The target was the LytTr DNA-binding domain protein from Kurthia.

Target sequence: MKFVVTIDEKIEDIEVHIHAANYSEEVEKLVESLKTPKMKMIAGYREQEVHMLKIEDIFSIFTEDGKVYVQTELEDYQVKKKLYEFESLLYKEFVRVNKSTLVNLQYIQCIRVGLLGTTNLYLENEVCYPISRKYLRELKDRLGIGGNMV

Starting minibinder: DIFKRIKYALRYYLYFFRNRLDEAEEAIAEGPTEELRREEAMVKALIAIVKEAMAENRRLARQ

Backbone model:
């Protein structure tokens, strides 16, 4: 795919021009990515305070005791959306790794086979999550690794 | 902070046993056996123990 950026002071709003031989799945995905709203901040709740959290600072989103939390480097914050809602809204940044957990792709440090054949995911903040068999294929696809390497 | 480290370890095992429970339930749905039923019961008990430990760890962390 070829990218050309032209800067013209006469242009008031960004224009996107897609030139292709046909309307393919690749073109459709590109158009959808340009239309999809981007979530930049999440309201996180802790000790009766509301914290505005940047998506890039979140390592994982998880459930505990029926509540949803986001994990940052320092603290866990309760959030008001359900896990499946975050999965949909943040599908570019996060991937589900088990029934209770989404992880930020940018913070995945390694994947290692552990006890009883369980595949474990380690984040750069040293937190470890088990990957359930159900989600392992999608995770490998998102990371660009073959099924035979892990 | 020892309580934070314990929290992360317990959370890992909660999800570890949750995954095993899901797998046991799927296997039972395809063909129940007494061995699978015992696995299911054992994993449910372990989940309860982990949840108790998580609650105790939160209580101790507040002291």
């Amino acid at each position: 795919m070829k990218f050309v950026v032209t800067i013209d002071e006469k242009i008031e709003d960004i224009e996107v021009h897609i030139h292709a031989a046909n309307y393919s799945e690749e073109v459709e995905k590109l158009v959808e990515s340009l239309k999809t709203p981007k979530m930049k901040m999440i309201a996180g709740y802790r000790e009766q305070e509301v914290h505005m959290l940047k998506i890039e600072d979140i390592f994982s989103i998880f459930t505990e005791d029926g509540k949803v939390y986001v994990q940052t480097e320092l603290e866990d914050y309760q959030v008001k959306k359900k896990l499946y809602e975050f999965e949909s809204l943040l599908y570019k940044e996060f991937v589900r790794v088990n029934k209770s957990t989404l992880v930020n792709l940018q913070y995945i440090q390694c994947i290692r086979v552990g006890l009883l054949g369980t595949t474990n995911l380690y984040l750069e903040n040293e937190v470890c999550y088990p990957i359930s068999r159900k989600y392992l294929r999608e995770l490998k696809d998102r990371l660009g690794i073959g099924g035979n390497m892990v | 902070d020892i309580f934070k480290r314990i929290k992360y370890a317990l959370r890992y095992y909660l999800y570890f046993f949750r995954n095993r429970l899901d797998e046991a339930e799927e296997a039972i749905a395809e063909g129940p056996t007494e061995e699978l039923r015992r696995e299911e019961a054992m994993v449910k008990a372990l989940i309860a123990i982990v949840k108790e430990a998580m609650a105790e760890n939160r209580r101790l962390a507040r002291q």

All structures and effects described here were predicted by computational modelling, and none was measured.

## Mutant 1: Y8Q

Tyr8, on the binder's first helix, hydrogen-bonded to the target's Gln71 and rested against Val127. When Y8Q was introduced, the predicted complex was about as tight as before. Gln8 made both contacts, suggesting that neither required an aromatic ring. The starting sequence remained the working design.

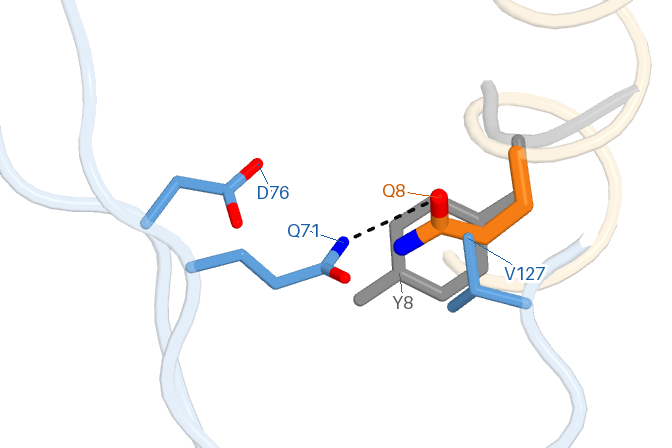
Y8Q beside target Gln71, Asp76 and Val127, with the old side chain gray, the new one orange and target residues blue. Throughout, dashed lines are the polar contacts of just the one model drawn; the text counts only contacts that most of the models share.

## Mutant 2: K4L, K7M and Y12K

On the same helix, Lys4 hydrogen-bonded to the backbone of target Leu74, and Lys7 formed a salt bridge with Asp76. Binder Tyr12 hydrogen-bonded to target Asn120 and lay against it, Cys128, Tyr129 and Pro130. With all three swaps applied, predicted binding was reduced. The mutant could not be placed reliably on the target and was dropped, with no single swap identifiable as the cause.

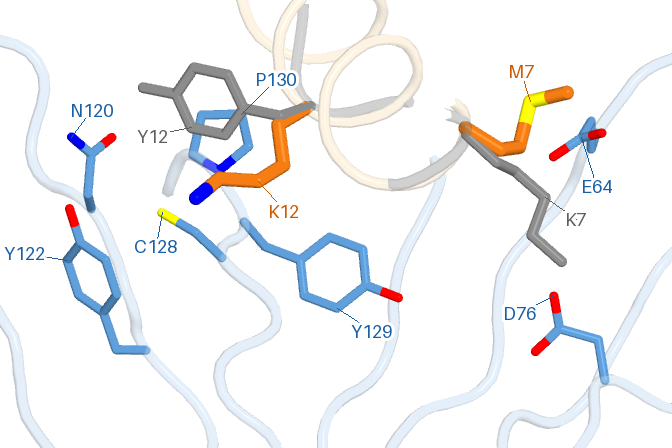
Y12K and K7M laid onto the earlier design's pose, near target Glu64, Asp76, Asn120 and Pro130.

## Mutant 3: Y12I

Here Tyr12, the binder's contact with target Asn120 and the Cys128–Pro130 stretch, was changed alone. After Y12I, the complex was expected to form far less readily, and its arrangement became uncertain. A short, branched isoleucine probably could neither cover that surface as a flat ring did nor replace the hydrogen bond. Tyr12 was retained.

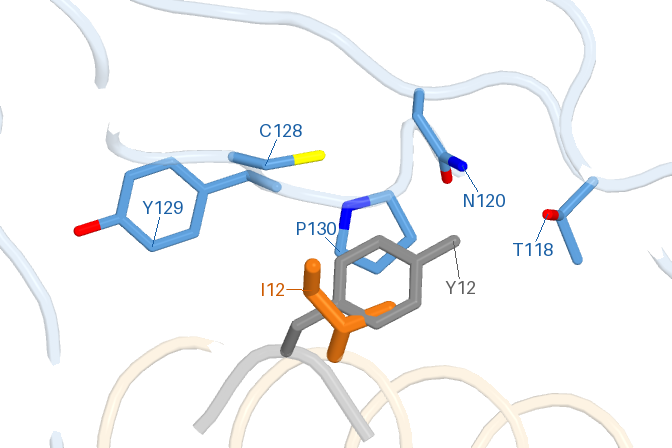
Y12I with target Thr118, Asn120, Cys128, Tyr129 and Pro130.

## Mutant 4: R11K, F16L and R58Q

Binder Arg11 lay against target Phe62 and formed salt bridges with Glu64 and Asp76, while binder Phe16 touched Thr118. Arg58, on the second helix, paired with target Glu64 and Asp65. When the three swaps were introduced, the modelled complex was essentially no different in strength.

Lys11 kept only the Phe62 contact, Leu16 touched Thr118 and Pro130, and Gln58 had no lasting partner. Binder Tyr8 gained a hydrogen bond to target Asp76. The lost salt bridges seemed dispensable in this combination, which preserved a positive charge at position 11. The working design was unchanged.

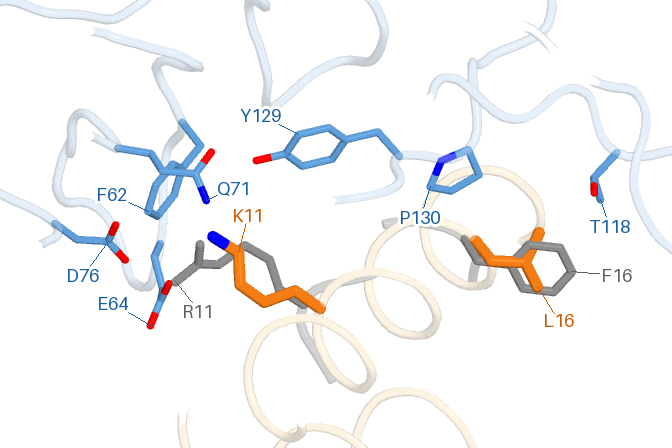
R11K and F16L among target Phe62, Glu64, Asp76, Thr118 and Pro130.

## Mutant 5: Y15F

Binder Tyr15 hydrogen-bonded to the backbone of target Thr63 and sat against Ser100, Tyr129 and Pro130. With Y15F applied, predicted binding was enhanced. Phe15 gave up the hydrogen bond but kept the other contacts and added Phe62, while binder Lys51 gained a salt bridge to target Asp65. A hydroxyl must shed water to enter an interface, and this largely nonpolar site may have suited a bare ring better. The mutant became the working design.

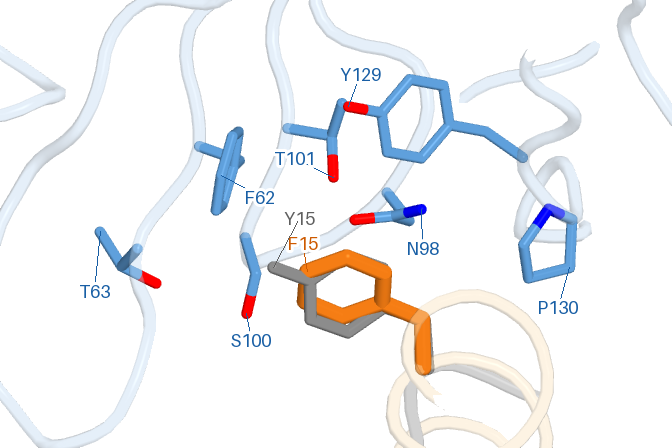
Y15F with target Phe62, Thr63, Ser100, Tyr129 and Pro130.

## Mutant 6: Y8D

In the new working design, Tyr8 rested on target Val127. After Y8D, the complex was predicted to form about as readily. Asp8 only grazed Gln71 and Val127, and binder Lys4 traded its hydrogen bond to target Leu74 for a packing contact. As with glutamine, the ring appeared to contribute little. The swap was not adopted.

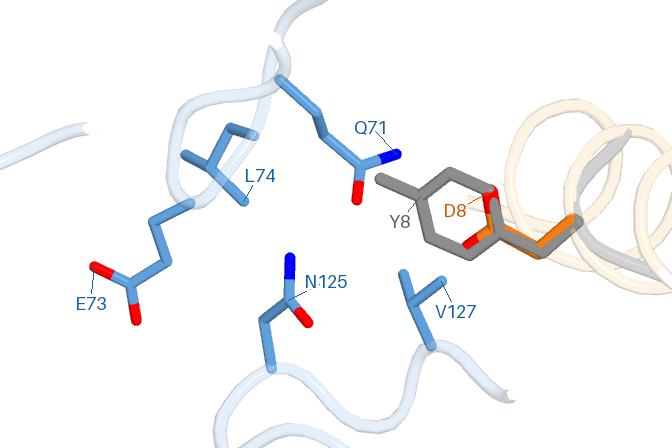
Y8D near target Gln71, Leu74 and Val127.

## Mutant 7: R11H, D22S and E23R

Binder Arg11 touched target Phe62 and bridged Glu64 and Asp76. Farther along the helix, Asp22 paired with target Lys99 and Glu23 with target Arg133. When these swaps were introduced, the predicted complex was much weaker, with no dependable binding geometry. Each swap removed or reversed a charge complementary to the target, a plausible cause, although their shares could not be separated. None was kept.

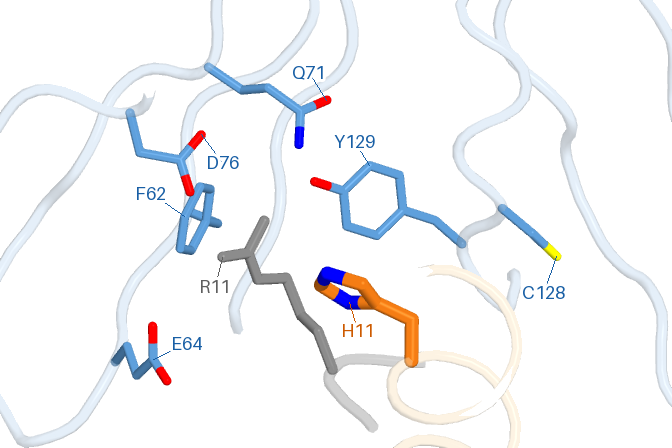
R11H with target Phe62, Glu64, Gln71 and Asp76.

## Mutant 8: K7A

Binder Lys7 formed a salt bridge with target Asp76. With K7A applied, modelled binding was reduced. Ala7 made no persistent contact, so the lysine may have been useful among the neighbours it had in this particular design. It stayed in place.

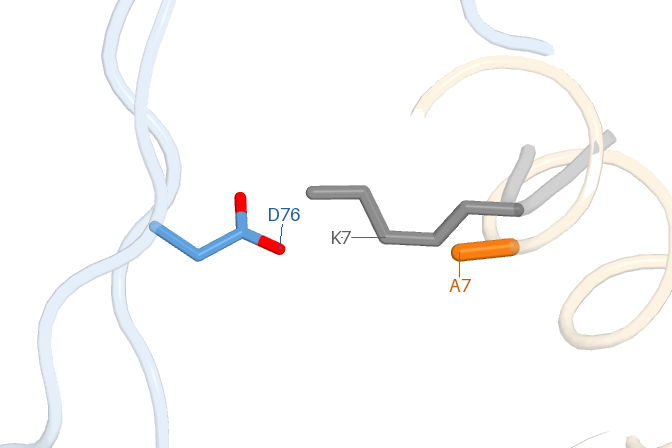
K7A beside target Asp76.

## Mutant 9: R11Y, F16M and E23Q

Binder Arg11 contacted target Phe62, Glu64 and Asp76, binder Phe16 lay on Leu116 and Thr118, and binder Glu23 paired with Arg133. After the three swaps, the complex was expected to form far less readily. No trustworthy arrangement emerged, and the mutant was discarded. Neutralizing positions 11 and 23 may have mattered, but no swap was isolated.

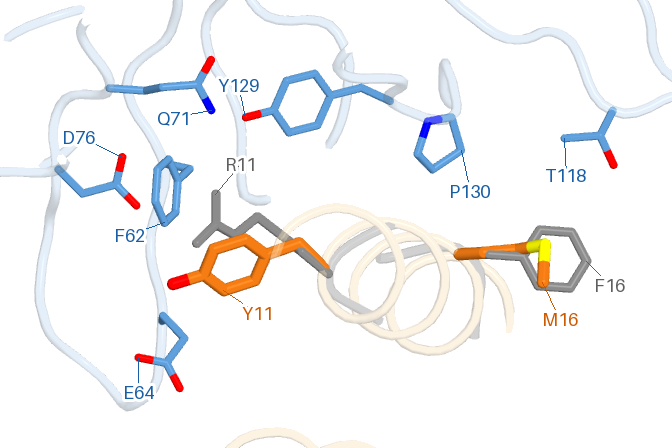
R11Y and F16M among target Phe62, Glu64, Asp76, Thr118 and Pro130.

## Mutant 10: R18E

Arg18, on the binder's first helix, sat close to the likewise positive Lys99 in a target loop. When R18E was introduced, the predicted complex was tighter. Glu18 hydrogen-bonded to target Ser100, and binder Asn19 gained a hydrogen bond to Ser132, although the bridge from binder Lys51 to Asp65 disappeared. Relief of repulsion near Lys99 was a likely reason for the gain. R18E joined Y15F in the working design.

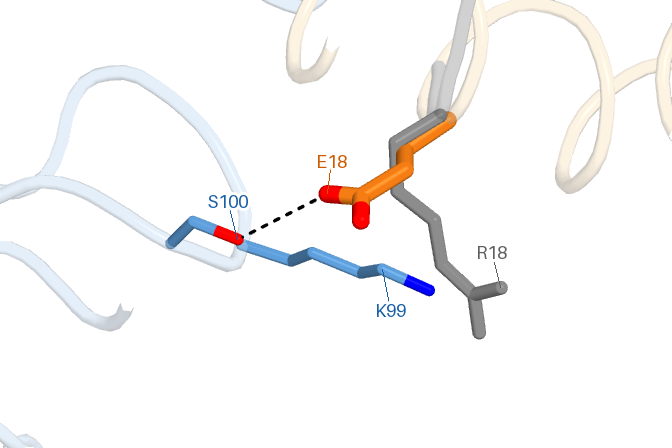
R18E with target Lys99 and Ser100.

## Mutant 11: R58K

The binder's Arg58 reached from the second helix to form salt bridges with target Glu64 and Asp65. With R58K applied, predicted binding was roughly maintained. Lys58 found no regular partner, and binder Glu26 lost a bridge to target Lys134. Like the earlier glutamine, this suggested that the pairings at position 58 added little. The working design kept arginine.

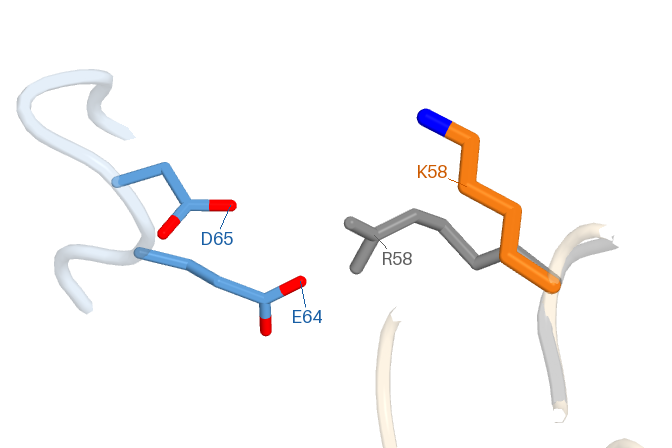
R58K near target Glu64 and Asp65.

## Mutant 12: R11P

Arg11 lay within the binder's first helix, against target Phe62 and between Glu64 and Asp76. After R11P, the complex was predicted to form far less readily, and the binder's placement was unclear. Proline removed the positive charge and, lacking a backbone amide hydrogen, probably disturbed the helix as well. The swap was rejected.

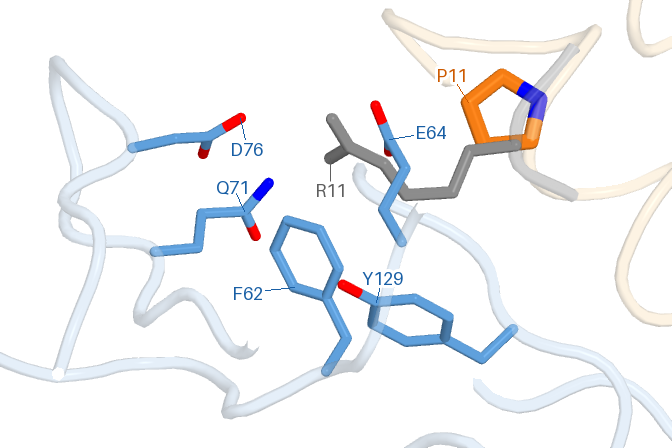
R11P laid onto the earlier design's pose, with target Phe62, Glu64 and Asp76.

## Mutant 13: R11E

The same arginine, with its Phe62 contact and bridges to target Glu64 and Asp76, was next replaced by glutamate. When R11E was introduced, the modelled complex was much weaker. Glu11 still touched Phe62, but brought a negative charge close to both acids. Since lysine had been tolerated in a triple mutant, and every mutant lacking a basic residue here had fared poorly, positive charge appeared to be the main requirement. Arg11 was retained.

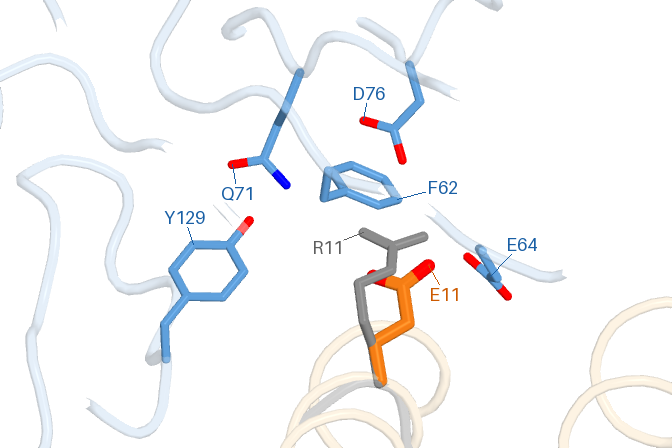
R11E with target Phe62, Glu64 and Asp76.

## Mutant 14: Y8D, F16A and A24V

Binder Tyr8 rested on target Val127 and binder Phe16 on Leu116 and Thr118, while Ala24 had no stable contact with the target. With these swaps applied, predicted binding was enhanced.

Asp8 hydrogen-bonded to Gln71 and touched Val127, despite lying near the like-charged Asp76. Ala16 met Pro130, and Val24 remained out of contact. Binder Lys4 now lay against target Leu74 and Glu75 and paired with Asp76, but its hydrogen bond to Leu74 was lost, as was that from binder Glu18 to Ser100. Y8D alone had been neutral in an earlier background, and these mixed changes singled out no cause. All three swaps entered the working design.

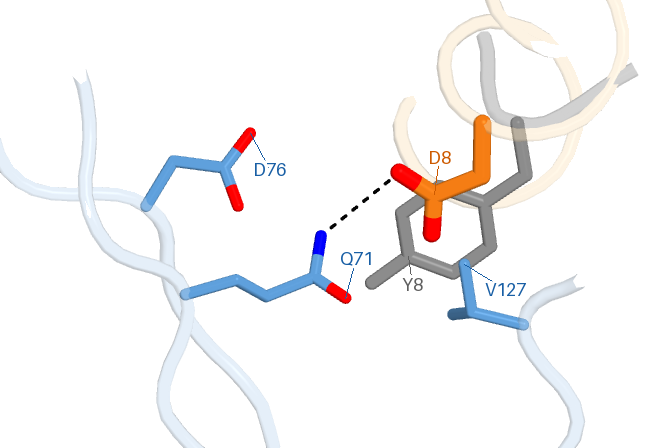
Y8D with target Gln71, Asp76 and Val127.

## Mutant 15: E23R

Binder Glu23 lay against Arg133, on a target helix, and formed a salt bridge with it. After E23R, the complex was expected to form less readily. Arg23 still touched Arg133, but attraction had presumably turned into repulsion. Glu23 stayed.

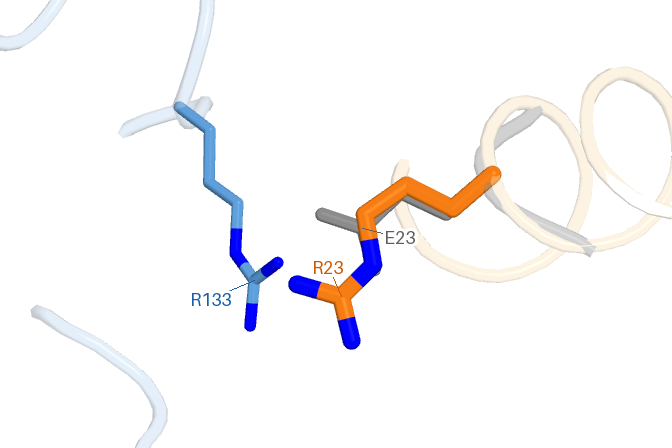
E23R beside target Arg133.

## Mutant 16: K7A

Binder Lys7 still formed its salt bridge with target Asp76. When K7A was introduced into this working design, the predicted complex was tighter. Ala7 had no lasting contact, and binder Lys4 also lost its bridge to Asp76, so the contacts did not explain the gain. The same swap had been unfavourable before R18E, Y8D, F16A and A24V were present, indicating that its effect depended on the surrounding sequence. This time it was carried forward.

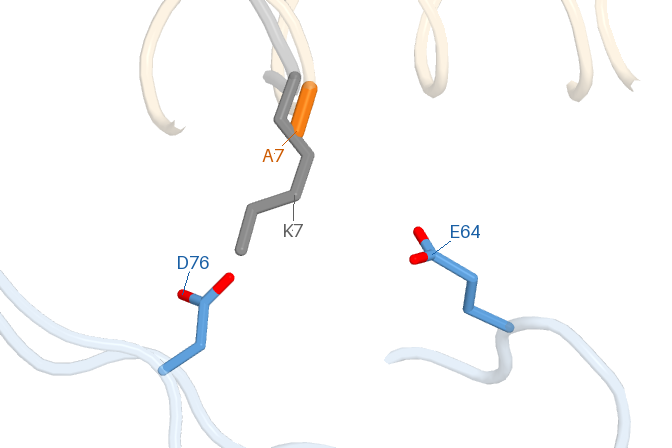
K7A near target Glu64 and Asp76.

## Mutant 17: N19H

Binder Asn19 touched and hydrogen-bonded to Ser132 in a target loop. With N19H applied, predicted binding was reduced. His19 kept both interactions, leaving no evident cause, though its bulkier ring may have fitted less comfortably. Asn19 was retained.

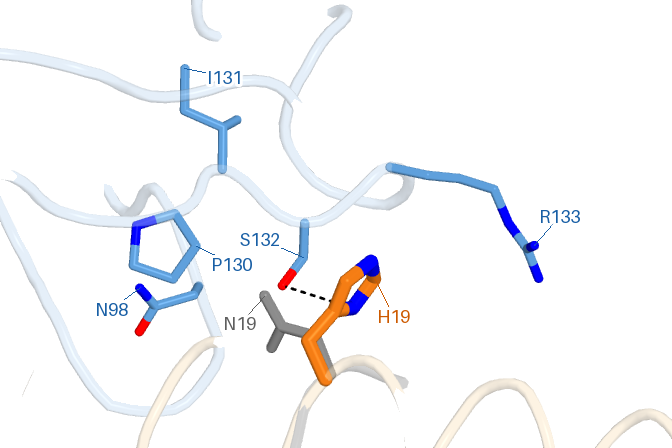
N19H with target Pro130, Ile131, Ser132 and Arg133.

## What the predictions favoured

Mutant 16 was the best design overall, carrying K7A, Y8D, Y15F, F16A, R18E and A24V. Its interface was modelled with confidence, and its predicted binding was far better than that of the starting design.

Final sequence: DIFKRIADALRYYLFAFENRLDEVEEAIAEGPTEELRREEAMVKALIAIVKEAMAENRRLARQ

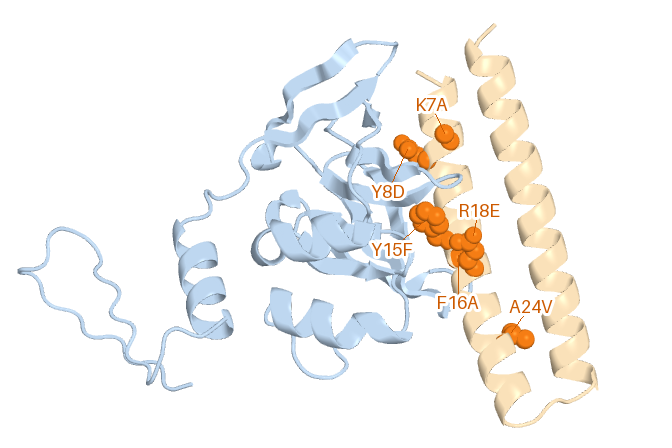
The whole final complex, with the target pale blue, the binder pale orange and side chains differing from the start as orange spheres.

The binder's first helix carried most of the interface. At its centre, the predictions favoured a basic residue at position 11, against target Phe62 and between Glu64 and Asp76. They also favoured tyrosine at 12, covering target Cys128–Pro130 and hydrogen-bonding to Thr118 and Asn120, and phenylalanine at 15, against Phe62, Ser100, Tyr129 and Pro130. Farther along, the preferred binder residues were acidic at 18 near target Lys99, asparagine at 19 against Ser132, and acidic at 23 opposite Arg133. Binder Asp22 also paired with Lys99, but was never changed alone.

Binder positions 8 and 16 accepted smaller residues, position 58 did not need its salt bridges, and the choice at 7 depended on context. The predictions argued against losing the positive charge at 11, putting proline at that point in the helix, replacing Tyr12 with isoleucine or Asn19 with histidine, and placing positive charges opposite the target's Lys99 or Arg133.